# Mutating a nanobody against a DUF4258 protein

The nanobody covered a patch of β-sheet, with neighboring helices and loops, on a DUF4258 domain-containing protein from Bacillota. The strands offered mostly aromatic and aliphatic side chains, the helices several basic ones, and the loops a mixture of polar and hydrophobic groups.

Target sequence: MNIVDIRNAITKCPIEYSAHCFKRMLERGITRANVIECINNGEIIEDYPLQVENKSAESFPSCLILGMRVADNTQIHVVVGYNGYKLLIISVYYPDLEHWSEDYKTRRK

Starting nanobody: QVQLQESGGGLVQAGGSLRLSCTTSGFISGLLPESWFRQAPGEEREFVGEINPATGKTRYADSVKGRFTISRDNAKNTFYLQMNSLKTEDTAVYYCARGDNVYGTDSVSEYDPWGQGTQVTVSS

Backbone model:
Amino acid sequence: MNIVDIRNAITKCPIEYSAHCFKRMLERGITRANVIECINNGEIIEDYPLQVENKSAESFPSCLILGMRVADNTQIHVVVGYNGYKLLIISVYYPDLEHWSEDYKTRRK
Amino acid sequence: QVQLQESGGGLVQAGGSLRLSCTTSGFISGLLPESWFRQAPGEEREFVGEINPATGKTRYADSVKGRFTISRDNAKNTFYLQMNSLKTEDTAVYYCARGDNVYGTDSVSEYDPWGQGTQVTVSS
């Protein structure tokens, strides 16, 4: 996946949020507008392409985007699925320094 | 919406083996970790083990290391807990869960959704 295709999909495709993702966004104070901001200003830091043997109709190529909430520059991770016809917002959370490098781009081991 | 369903629980003799399955329906991302927890009567839900599908790495609670193995079958949207050398202390309801972010923890608050649970009873 590349970030340009995902940004274009925001304007051209349906955007769906899983019920679990939306519930967590409310608990975390992250709005749909914040997610769009993160995609528009962010970058893909991890990628998970569709596996050839996975036949589930709900299995999408997915990626992890690091972006910012513009109002306060808070960095946010967004897990996005995209199949060419639909964007799915799978998970949205604030990364922490226990699990991520200081720039939030690399997993700590 | 994502739903998880455990199967394979039952009664087994100490020293025996059992394999649990967790089948996922709904959308799937290979970036989110897949985990097993368990809860004995009167106890809090405790971490058993986890697979990170992005890296293929597994990790386990100390109490089960060397006896339990987690694996996944991507074609069936299913991940497994193989339990060997079972002890009476392993008696619990076993739950599968999906991580709510791309890293795993021992904290139940970082997992959503959860399965309904499957009972494992180990007799002496």

Every structure and binding outcome described here was predicted by computation rather than measured. Residues are numbered sequentially along each chain, without an antibody numbering scheme.

Initially, the nanobody's first binding loop, CDR1, lay against the target's Tyr48, Glu58, Ser62 and Ile90, while its CDR3 reached from the target's Arg24 to Trp100 and Arg107. Each mutant was made from the best nanobody so far, called the baseline, and compared with it.

## Histidine in place of Ser29, arginine in place of Val102

This pair was predicted to impair binding severely. Ser29 had hydrogen-bonded to the target's Ser62, and Val102 had rested against its Trp100 and Arg107. The larger replacements may not have fitted, but the mutant could not be placed reliably on the target, leaving the cause unknown.

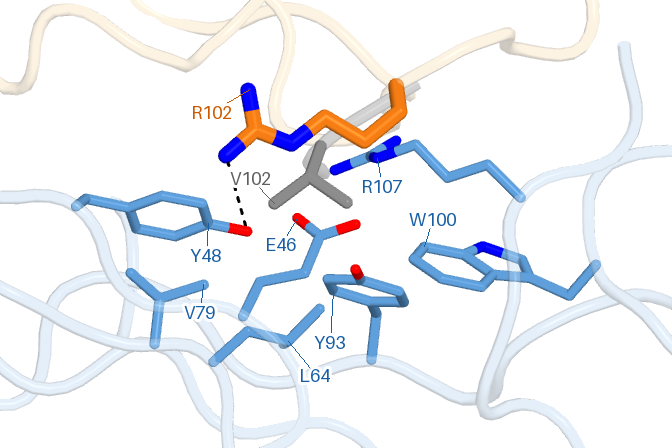
Arginine (orange) in place of Val102 (gray), with target residues including Trp100 and Arg107 in blue. Dashes in these pictures mark polar contacts in a single prediction; only those that persist from model to model count as bonds in the text.

## Alanine in place of Leu31

With alanine here, the modelled interface improved, and the mutant became the baseline. Leucine had touched the target's Tyr48, Ser62, Cys63 and Leu64, whereas alanine retained only Tyr48. Nearby, however, the binder's Ile28 gained a backbone hydrogen bond to target Phe60 and contact with Asn54, and the binder's Leu32 replaced Ser29 against target Ile90. A smaller side chain probably let CDR1 settle more favorably.

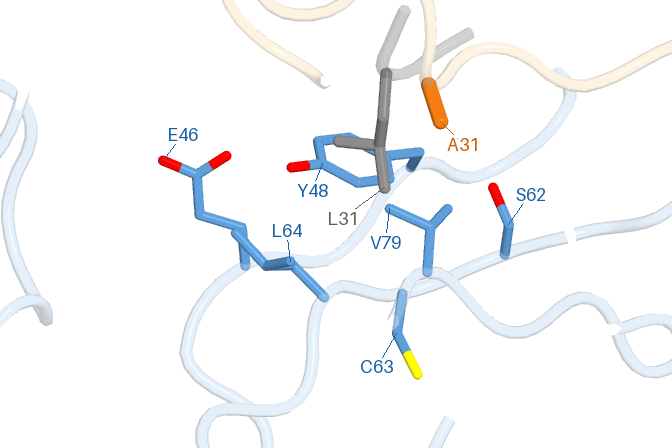
Alanine in place of Leu31, beside the target's Tyr48, Ser62 and Leu64.

## Glycine in place of Arg98, arginine in place of Ser109

The double mutant came out far behind in the prediction. Glycine lost Arg98's marginal contact with target His20, while Arg109 kept a backbone hydrogen bond to target Arg24. The bond between the binder's Ile28 and target Phe60 also disappeared, suggesting a disturbance beyond CDR3.

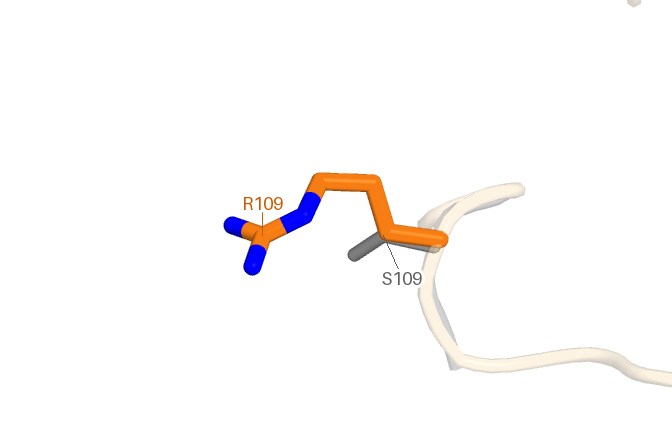
Arginine in place of Ser109, with no target residue near enough to be drawn.

## Arginine in place of Ser109

Alone, this mutation left predicted binding about the same and was not kept. The hydrogen bond to target Arg24 persisted, as a backbone interaction can. Glycine at position 98 was therefore the likelier cause of the preceding loss, perhaps by loosening the base of CDR3.

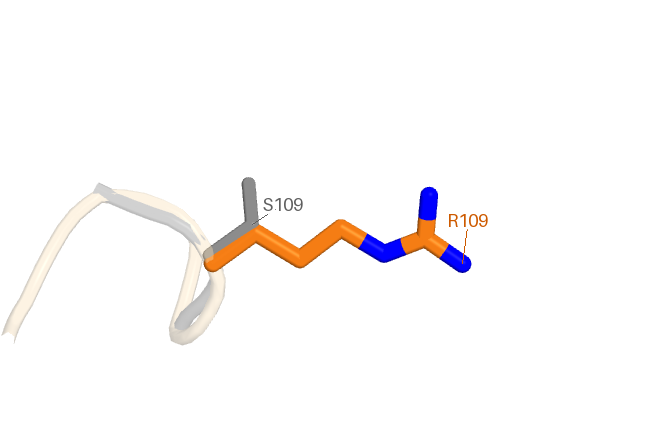
Arginine in place of Ser109, with no target residue within drawing range.

## Leucine in place of Ala31, glutamate in place of Ser109

The modelled interface deteriorated with these mutations. Glu109 preserved the bond to target Arg24. Leu31 regained the target's Cys63 and Leu64, but the binder's Ile28 lost its bond to target Phe60. This reversal pointed to leucine, although glutamate was not tested alone.

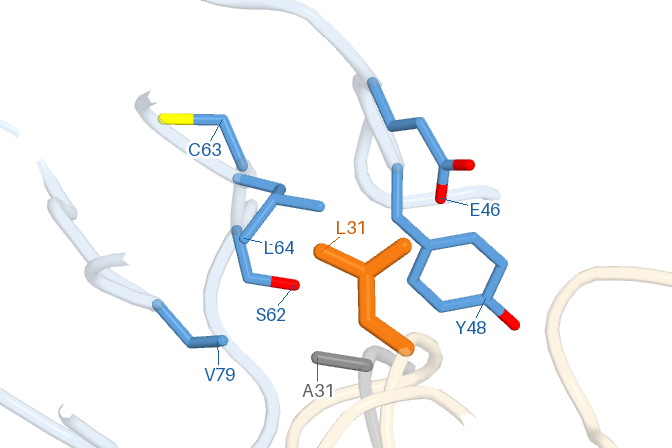
Leucine in place of Ala31, near the target's Tyr48, Cys63 and Leu64.

## Leucine in place of Ala31, serine in place of Asn52

Together, these were predicted to impair binding greatly. Leucine's broader packing again came with loss of the backbone bond to target Phe60. In CDR2, serine gave up Asn52's faint contact with target Arg107, a small difference that did not readily explain so large a decline.

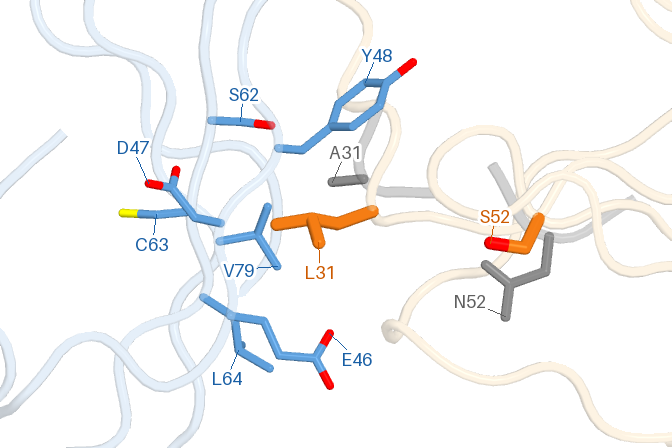
Leucine in place of Ala31 and serine in place of Asn52, with the target's Glu46, Tyr48 and Leu64.

## Leucine in place of Ile28

Exchanging these isomers made little difference to the prediction, so isoleucine stayed. The side chain traded the target's Asn54 and Ala57 for Leu50, while the backbone bonds to target Glu58 and Phe60 survived. Those bonds seemed to matter more than side-chain shape.

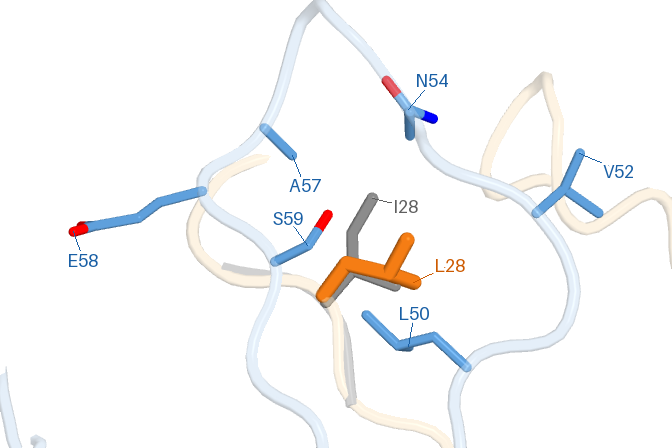
Leucine in place of Ile28, among the target's Leu50, Asn54 and Glu58.

## Phenylalanine in place of Ala54

This CDR2 mutant finished about level with the baseline in the prediction and was set aside. The ring touched the target's Glu46 as well as Tyr48, while the binder's Ile28 lost contact with target Asn54. A carboxylate may have offered the hydrophobic ring little useful surface.

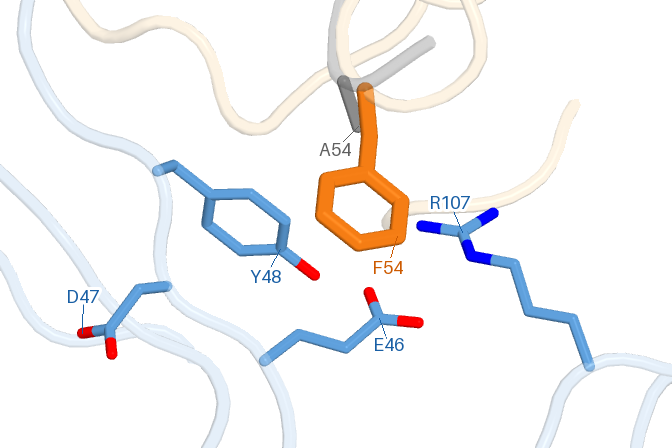
Phenylalanine in place of Ala54, beside the target's Glu46 and Tyr48.

## Phenylalanine in place of Gly30

A ring at this position was predicted to improve binding and was carried forward with Ala31. Glycine had only grazed the target, but phenylalanine lay against its Leu50 and Gln51, and the binder's Ile28 gained contact with target Ser59. Covering the nonpolar leucine side chain plausibly supplied the benefit.

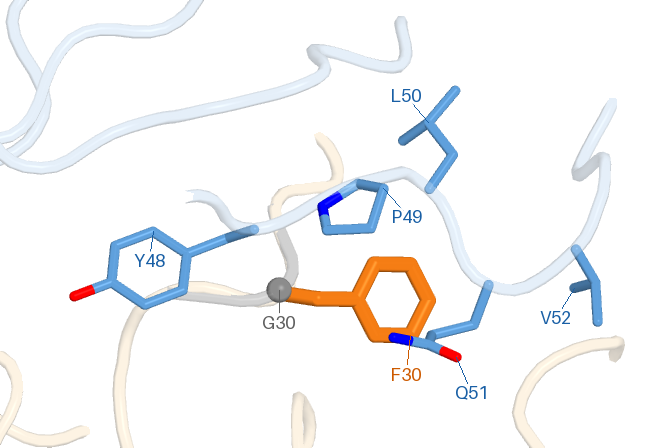
Phenylalanine in place of Gly30, with the target's Leu50 and Gln51.

## Glutamate in place of Val102, serine in place of Tyr103

The modelled interface deteriorated sharply, and the nanobody shifted on the target. Glu102 formed a salt bridge with target Arg107 but lost valine's packing against Tyr48 and Leu64. Ser103 gave up tyrosine's hydrogen bond to target Asp96 and its packing against His99 and Trp100. The new charge pair apparently could not replace so much nonpolar contact.

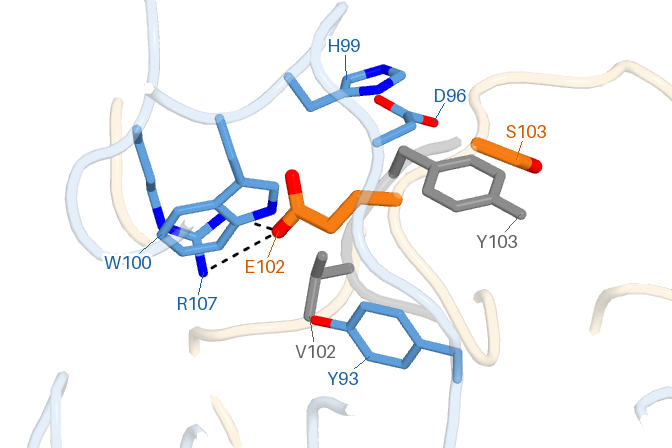
Glutamate in place of Val102 and serine in place of Tyr103, with the old binder overlaid on the new pose near the target's His99, Trp100 and Arg107.

## Threonine in place of Ile28

Predicted binding was essentially unchanged by threonine, which was not adopted. It lost the target's Asn54 and Ala57 but kept Ser59 and the backbone bonds to Glu58 and Phe60, again suggesting that this position worked mainly through its backbone.

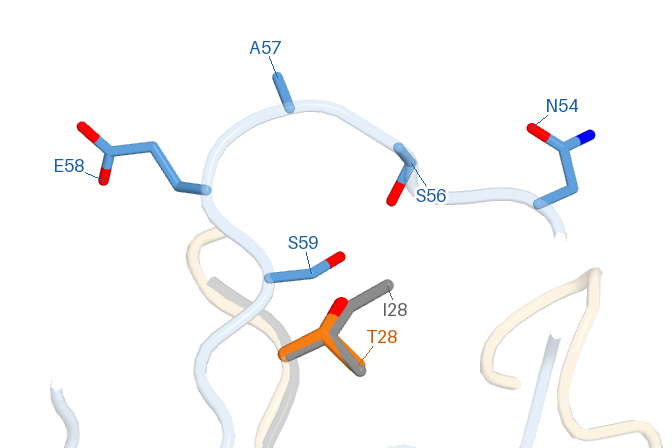
Threonine in place of Ile28, near the target's Asn54, Glu58 and Ser59.

## Leucine in place of Ala31, valine in place of Asn101

The prediction put this mutant far behind the baseline. Valine rested against target Tyr93, as asparagine had. Leucine reached the target's Ser62 and Cys63, and once more the binder's Ile28 lost its bond to target Phe60. Crowding under CDR1 was a plausible cause, though the two mutations were not separated.

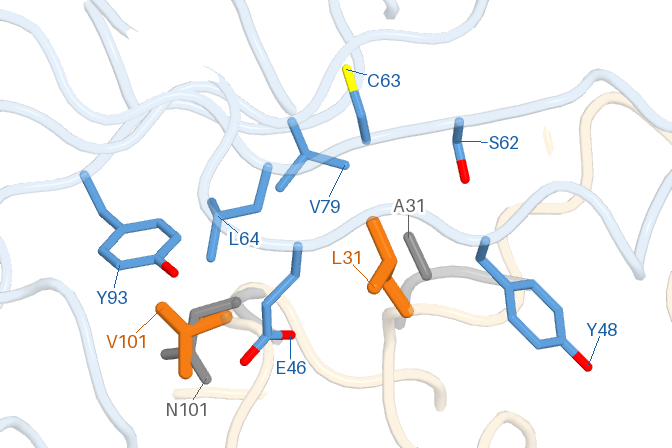
Leucine in place of Ala31 and valine in place of Asn101, with the target's Tyr48, Ser62 and Tyr93.

## Histidine in place of Phe30, tryptophan in place of Ala31

These adjacent mutations were predicted to impair binding badly. His30 hydrogen-bonded to the target's Asn54 and Ser59 but abandoned Leu50 and Gln51. Trp31 spread onto the target's Ser62, Val79 and Ile90, while the binder's Phe27 and Ile28 lost contacts. The new interactions may have come at the cost of the loop's overall fit.

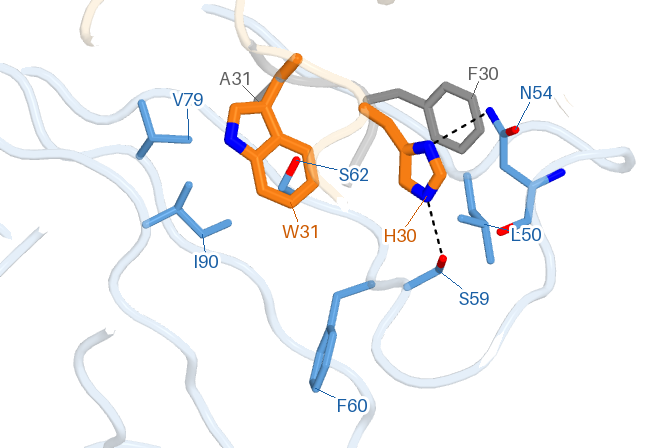
Histidine in place of Phe30 and tryptophan in place of Ala31, with the target's Asn54, Ser59, Val79 and Ile90.

## Serine in place of Thr105

The modelled interface was no better or worse with serine, and the baseline stood. Threonine had only brushed target His99 and serine made no lasting contact, so there was probably little to lose.

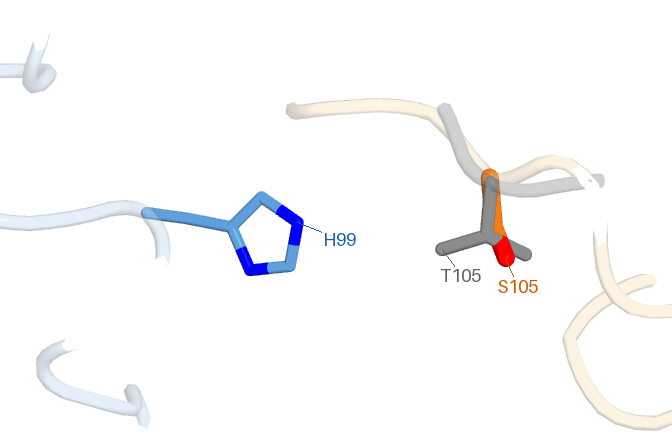
Serine in place of Thr105, near the target's His99.

## Histidine in place of Tyr103, lysine in place of Asp112

This pair came out roughly even in the prediction and was not retained. His103 lost the hydrogen bond to target Asp96 but still lay against His99 and Trp100, suggesting that a ring sufficed. Lys112 lost aspartate's contact with target His20 and its salt bridge to Lys23. The contacts did not explain why this cost so little.

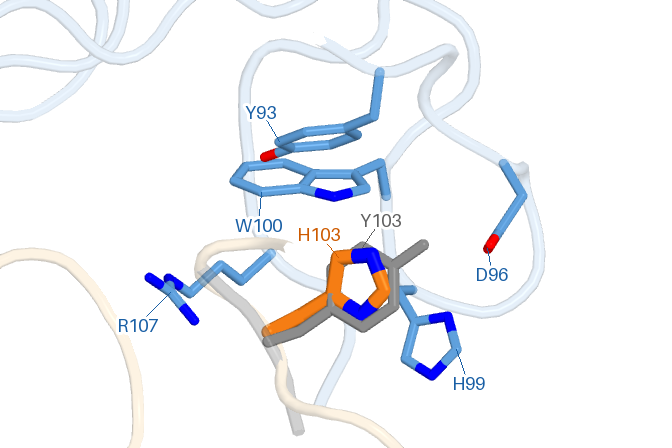
Histidine in place of Tyr103, with the target's Asp96, His99 and Trp100.

## Proline in place of Val102

With proline, the modelled interface deteriorated. The backbone bond to target Arg107 and contact with Leu64 remained, but packing moved from the target's Tyr48 and Trp100 to Val79 and Tyr93. Since both residues are nonpolar, shape or backbone constraint probably made the difference.

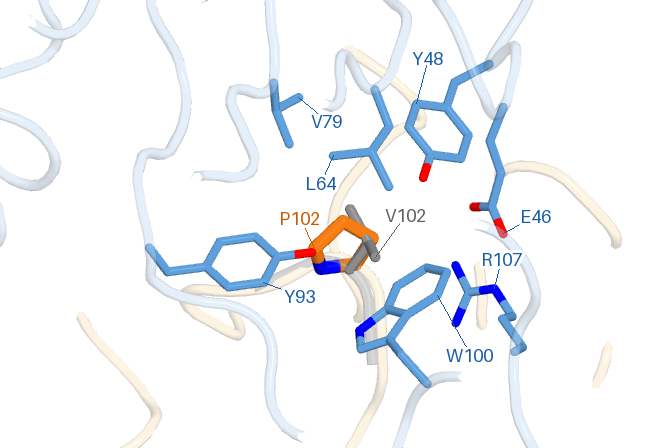
Proline in place of Val102, among the target's Leu64, Val79, Tyr93 and Trp100.

## Aspartate in place of Asn52, valine in place of Asn101

This mutant came out ahead in the prediction, and both mutations were kept. Asp52 still only skimmed target Arg107, and Val101 still met target Tyr93, while the binder's Asp100 gained a hydrogen bond to target His20. Aspartate may have attracted the arginine, and valine may have suited the aromatic ring, but neither could be credited alone.

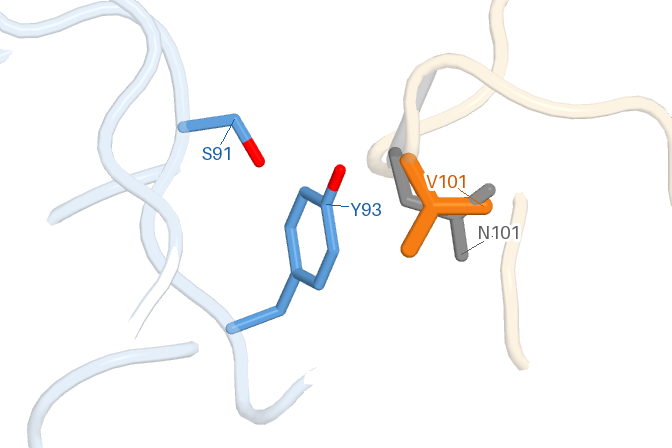
Valine in place of Asn101, beside the target's Ser91 and Tyr93.

## The resulting nanobody and the target's preferences

The best design had phenylalanine in place of Gly30, alanine in place of Leu31, aspartate in place of Asn52 and valine in place of Asn101. It came out far ahead of the starting nanobody in the prediction, with a confidently modelled interface.

Final sequence: QVQLQESGGGLVQAGGSLRLSCTTSGFISFALPESWFRQAPGEEREFVGEIDPATGKTRYADSVKGRFTISRDNAKNTFYLQMNSLKTEDTAVYYCARGDVVYGTDSVSEYDPWGQGTQVTVSS

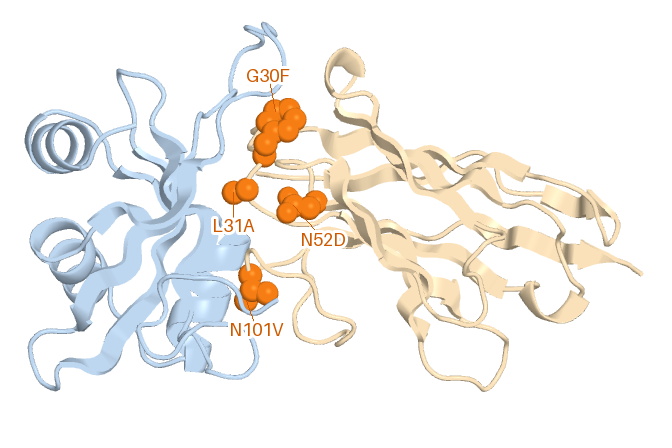
The final complex, with the target pale blue, the binder pale orange and the mutated side chains as orange spheres.

In CDR1, the predictions favored a hydrophobic ring at position 30 against the target's Leu50 and Gln51, and a small residue at 31 against its Tyr48. The binder's Phe27 and Leu32 covered target Ile90, and its Ser29 hydrogen-bonded to target Ser62. Position 28 accepted isoleucine, leucine or threonine, each retaining backbone bonds to the target's Glu58 and Phe60.

In CDR3, the favored design kept Asp100, never mutated, in salt bridges with the target's Arg24 and Arg28. The predictions preferred valine at 102, between the target's Tyr48, Leu64 and Trp100, and were consistent with a need for a ring at 103. The binder's Asp52 and Val101 were favored as a pair.

The predictions argued against bulk at binder position 31, proline at 102 and probably glycine at 98. Charged residues at 102 also fared poorly, though only in double mutants. On this surface, a well-seated loop appeared to count for more than extra contacts from any one side chain.